Student: The target is an XRE family transcriptional regulator from Alicyclobacillus: MMTKTLGQRLKERRLAMQLTVKQAAEMLNMTERGYRYLEADEKRPSIETAVKIEDHFGIPVREMVDDAEHSA

The starting nanobody, numbered sequentially, is: EVQLLESGGGEVQPGGSLRLSCAASGFDFSSAIMHWYRQAPGKQREWVSTINPRSRNPYAESVKGRFTISRDNAKNTLYLQMSSLRAEDTAVYYCARLGYGPNPEVVWGQGTLVTVKP

Here is the predicted structure of the unmutated complex.
Amino acid sequence: MMTKTLGQRLKERRLAMQLTVKQAAEMLNMTERGYRYLEADEKRPSIETAVKIEDHFGIPVREMVDDAEHSA
Amino acid sequence: EVQLLESGGGEVQPGGSLRLSCAASGFDFSSAIMHWYRQAPGKQREWVSTINPRSRNPYAESVKGRFTISRDNAKNTLYLQMSSLRAEDTAVYYCARLGYGPNPEVVWGQGTLVTVKP
């Protein structure tokens, strides 16, 4: 598996599911602005949001705790 | 091989109800994340609802309170119960299965047409 940030994985999944940013935000029950922060890697998800990402986008929570900066 | 086949579409009057089915095979259905999408004529495909193993089922704002996603794991079948149908619900409805973990692949069904008469 290539090293990708959570934001990169979110965008990859969103595009694979043919979702707009608005629709992805609706799926996660969050604002578009909040979702954009996640896709840009500008904020880390809360625990509640991380569970929704796993449940709806299929990205395991344990893979979200890795920090590309930390593991570099 | 993962296969998805939608059925149950048809013509209905405004305010009517339909139940769509999606027969699934080729994967562990009970652990899967499944979605319904729709595509109206001349528009982009849009997400409708998601069901996951934990039974939290988000819905698009346009269908909240009118549509219910469900599944029967014994029959490997996903459902969409639609009620209070409106003309804007006219679309081809697709079920989709999302890959878990490193696999970003989405598998789509062929679609079933729902027409709500004006």

Tutor: Every structure and outcome here is a computed prediction rather than a laboratory measurement.

Student: Is the R56Q/P104A variant predicted to bind more strongly?

Tutor: No, it is predicted to bind more weakly. Binder R56 only grazes target H56, and Q56 makes no lasting contact. A104 keeps proline's contact with target E12 and adds target R13, but binder W108 loses target Q18. Neither edit can be blamed alone.

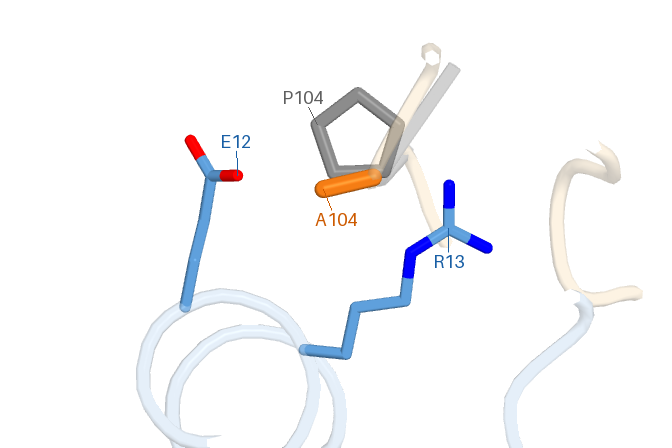
P104A near target E12 and R13, with the old side chain gray, the new orange and target residues blue. Each close-up shows one of several predicted models, with close polar atoms joined by dashes; the text counts only contacts that most of the models share.

Student: Does T50H/R54H weaken or strengthen binding?

Tutor: Neither; predicted binding is about steady, so the start remains the current lead. In CDR2, H50 adds a hydrogen bond to target H56 and packing on target M27, while H54 loses arginine's salt bridge to target D55. These may cancel.

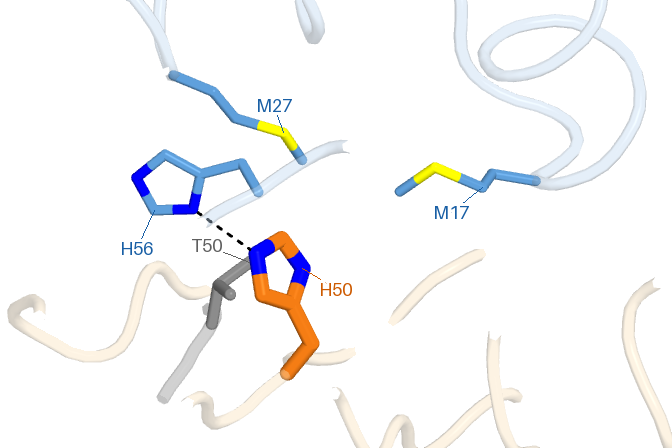
T50H with target M17, M27 and H56.

Student: After R54S/G101R, does the nanobody bind more or less avidly?

Tutor: Less avidly, the prediction suggests. R101 in CDR3 gains a salt bridge to target E63, but glycine's backbone hydrogen bonds to target R9, R13 and G58 disappear. S54 also forfeits the bridge to target D55.

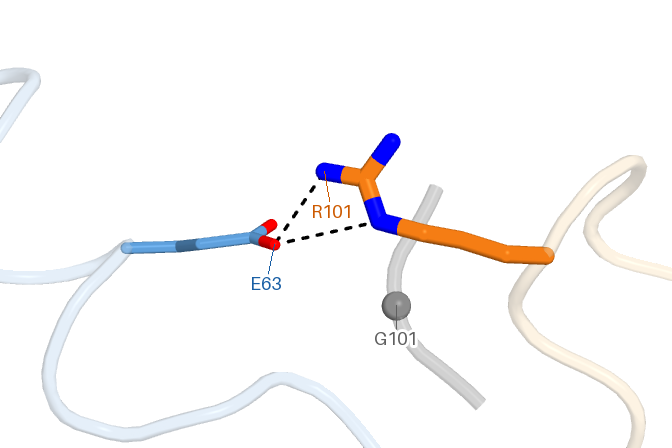
G101R near target E63, with the old binder overlaid on the new pose.

Student: What does I33H/V106W do to target engagement?

Tutor: Weaker engagement is predicted. I33 in CDR1 rests against target D55 and H56, and V106 in CDR3 against target A16 and M17. The variant cannot be placed reliably, so crowding by the rings is only a guess.

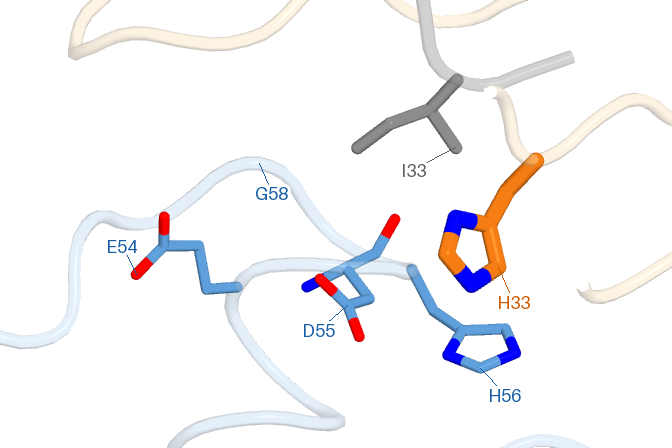
I33H with target E54, D55, H56 and G58.

Student: Relative to the current lead, is I33L/R54Y tighter or looser?

Tutor: Looser, as modelled. L33 keeps isoleucine's partners, while Y54 lies against target D55 without a salt bridge, and binder Y100 loses target E54. Losing the charge pair plausibly contributes.

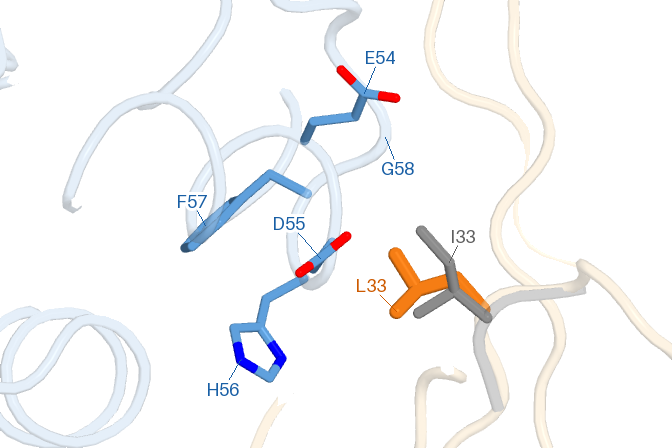
I33L with target E54 through G58.

Student: Is N52R/P104A predicted to bind more strongly?

Tutor: No, weaker binding is expected. In the current lead, N52 touches target D55 and P104 touches target E12. The variant's placement is too uncertain for contacts to explain the decline.

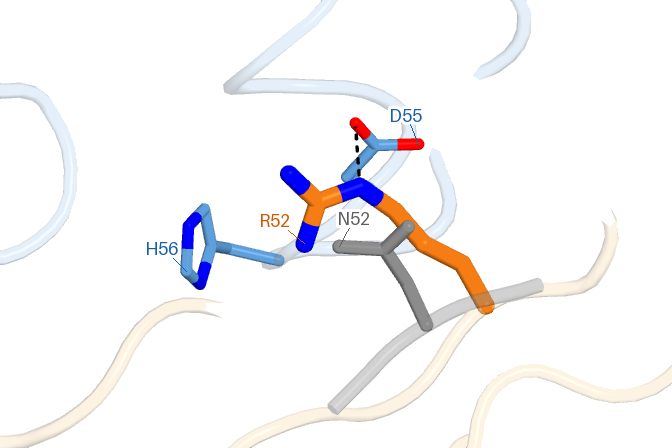
N52R with target D55 and H56.

Student: Does P58A/V106P weaken or strengthen binding?

Tutor: It strengthens predicted binding and becomes the current lead. A58 in CDR2 keeps target H56 and adds target M27, while P106 keeps target A16 but leaves target M17. Binder N52 gains a hydrogen bond to target D55, though several CDR3 contacts go. Perhaps alanine lets CDR2 settle better, but this trial doesn't isolate it.

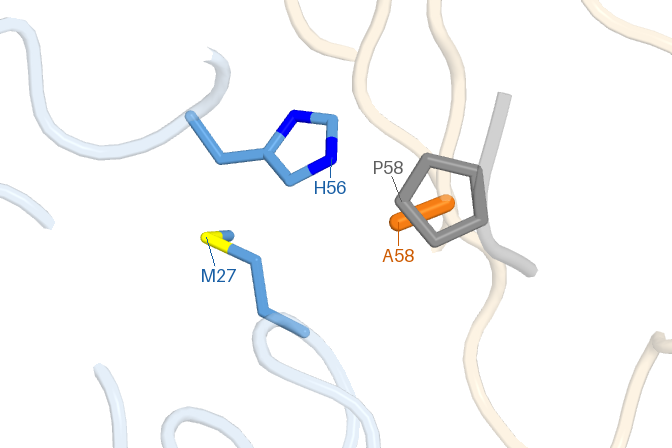
P58A with target M27 and H56.

Student: After S55G/L98T, is binding more or less avid?

Tutor: Less avid, by prediction. Binder position 55 has no stable contact either way. In CDR3, L98 packs against target M17, whereas the shorter, more polar threonine merely brushes target R13, H56 and F57. Lost hydrophobic packing is a likely cost.

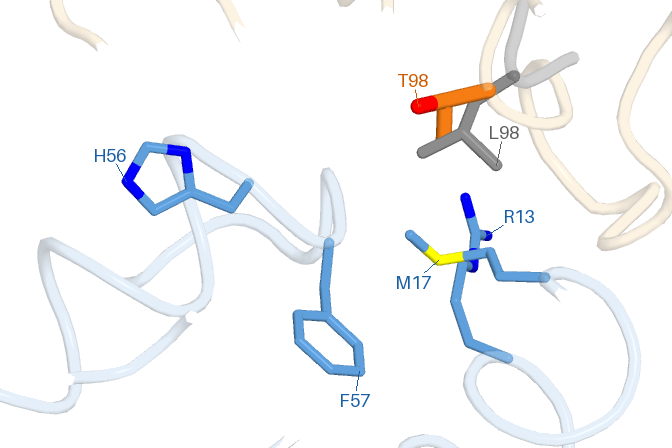
L98T with target R13, M17, H56 and F57.

Student: What follows for engagement from N52H/A58L?

Tutor: Far weaker engagement is predicted. H52 preserves the hydrogen bond to target D55, but L58 loses target M27, the pose shifts, and binder I33 leaves target H56. The larger side chains may not fit the earlier arrangement.

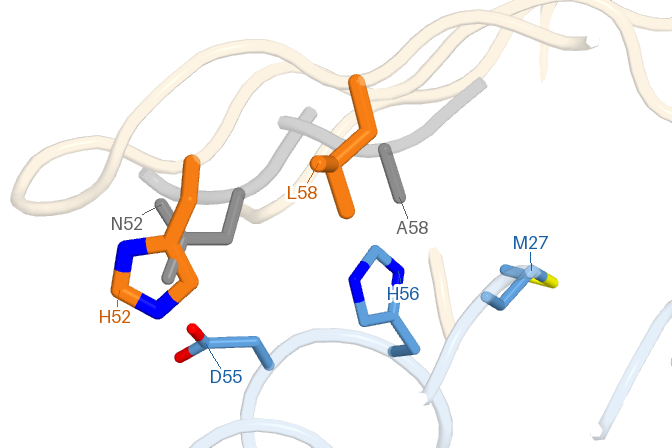
N52H/A58L with target M27, D55 and H56.

Student: Is Y100P/P106T tighter or looser than the current lead?

Tutor: Tighter in the prediction, so both edits carry forward. Y100 has no lasting contact by now, and neither does P100. T106 replaces packing on target A16 with a hydrogen bond to its backbone. Binder G101 gains a backbone bond to target R13, and P104 meets target E12, perhaps because the relocated proline reshapes CDR3.

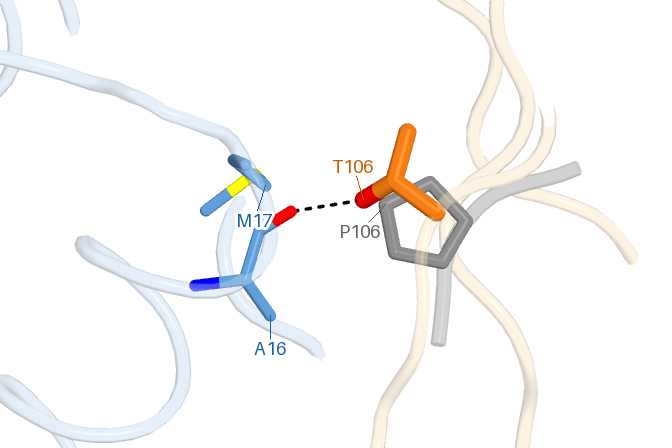
P106T with target A16 and M17.

Student: Is N57G/L98F predicted to bind more strongly?

Tutor: No, modelled binding is weaker. F98 keeps target M17 and adds target R13 and F57, but G57 loses a faint touch on target H56, and binder N52 and R56 lose contacts with target D55. Glycine may loosen CDR2, or the ring may displace it.

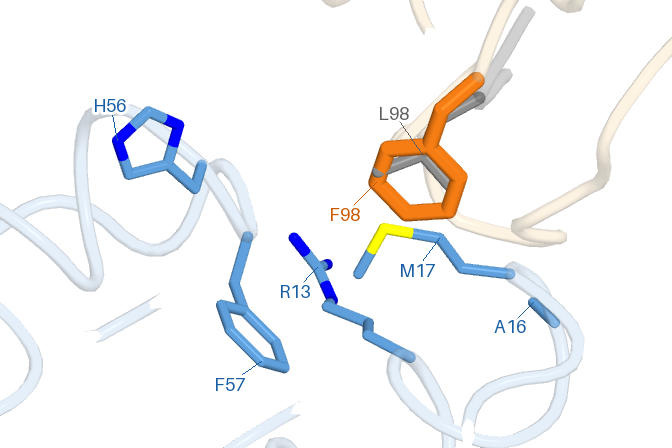
L98F with target R13, A16, M17, H56 and F57.

Student: Does L98Q/P102L weaken or strengthen binding?

Tutor: It weakens predicted binding. Q98 retains target M17, adds target R13 and hydrogen-bonds to the backbone of target F57. Binder position 102 only skims the target either way. Burying a polar amide may cost more than its bond repays.

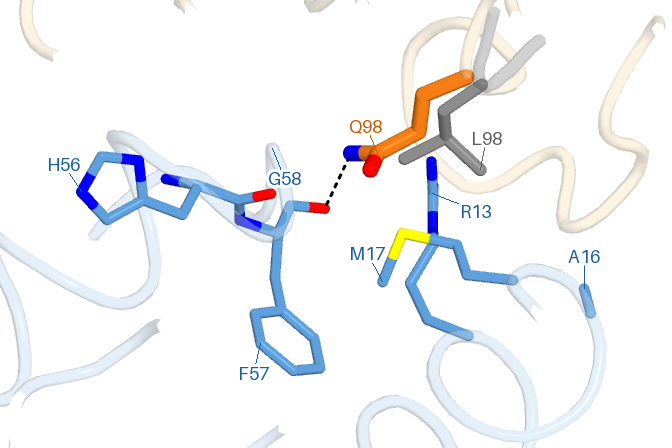
L98Q with target R13, A16, M17 and H56 through G58.

Student: After P104V/T106P, does the nanobody bind more or less avidly?

Tutor: More avidly, as computed, making this the current lead. P104 touches target E12 and R13, and T106 bonds to target A16, yet neither replacement holds a contact. Elsewhere, binder T50, E61 and L98 gain target M27, E26 and Q18, respectively. The benefit seems indirect; the edited residues' own contacts don't explain it.

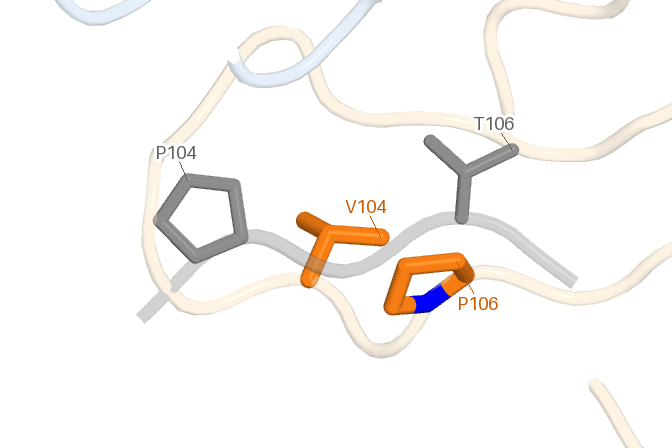
P104V/T106P, with the old binder overlaid on the new pose and no target residue close enough to draw.

Student: How does N57T/L98Q affect engagement?

Tutor: Engagement is expected to weaken. Binder position 57 still just grazes target H56. Q98 trades leucine's packing on target M17 and Q18 for hydrogen bonds to target R13 and the backbone of target H56. Binder H35 also loses target M17, suggesting that covering this methionine matters.

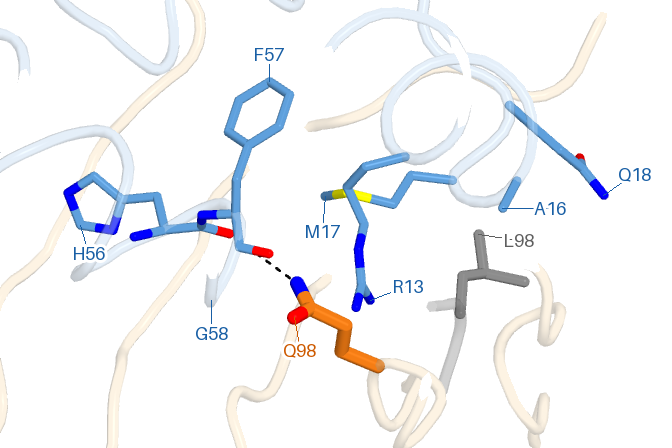
L98Q with target R13, A16 through Q18 and H56 through G58.

Student: Against the current lead, is N52S/N57Y tighter or looser?

Tutor: Far looser, according to the prediction. S52 touches target D55 but lacks asparagine's hydrogen bond to its backbone, perhaps for want of reach. Y57 still only brushes target H56, while binder T50 loses target M27 and L98 loses target Q18.

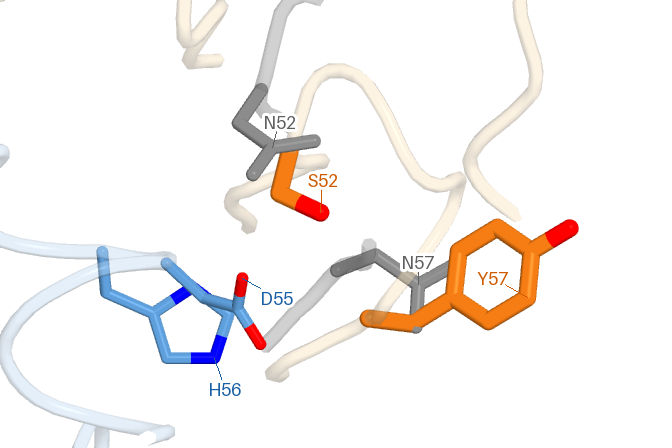
N52S/N57Y with target D55 and H56.

Student: Is L98T/P100S predicted to bind more strongly?

Tutor: No, computed binding is weaker. In the current lead, P100 now sits against target R13, M17 and F57, whereas S100 holds nothing steadily. T98 gives up target M17 and Q18. Both small polar replacements appear to leave a hydrophobic patch uncovered.

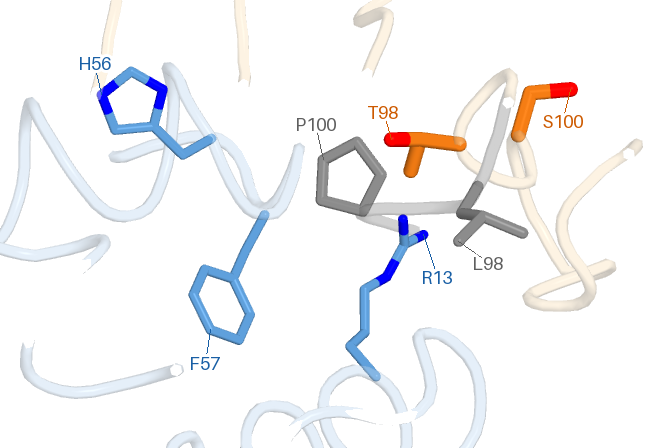
L98T/P100S near target R13, H56 and F57, with the old binder overlaid on the new pose.

Student: Which design is best overall?

Tutor: The one carrying P58A/Y100P/P104V/V106P, predicted to be far better than the start, with a confidently modelled interface: EVQLLESGGGEVQPGGSLRLSCAASGFDFSSAIMHWYRQAPGKQREWVSTINPRSRNAYAESVKGRFTISRDNAKNTLYLQMSSLRAEDTAVYYCARLGPGPNVEPVWGQGTLVTVKP

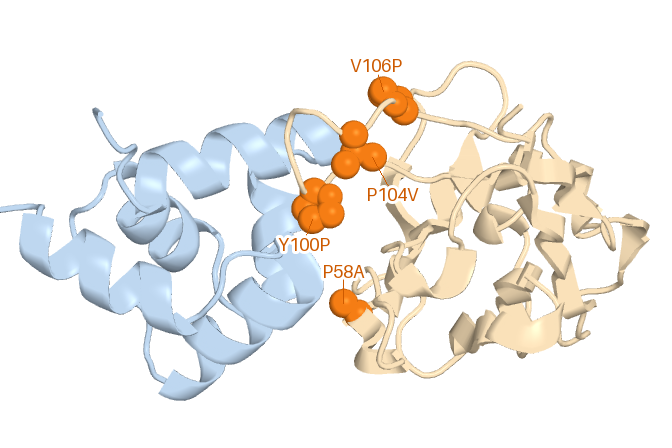
The final complex, with the target pale blue, the binder pale orange and side chains differing from the start as orange spheres.

Student: What does this target want from a binder?

Tutor: The predictions favor hydrophobic cover for target M17 from binder L98 and P100, with H35 alongside and Y37 bonding to that methionine's backbone. Around target M27, they favor the binder's aromatic W47, compact T50 and small A58, while I33 and A58 meet target H56. The acidic target D55 suits polar partners: binder N52 bonds to its backbone and R56 supplies a salt bridge. Binder V104 and P106 are favored together despite making no lasting contact.

The predictions disfavor polar or aromatic replacements for binder L98, extra bulk at 58, replacing N52, and removing a positive charge that pairs with target D55. Because every trial pairs two edits, these single-position preferences are inferences. A new hydrogen bond or salt bridge is best weighed against what the rest of the interface loses.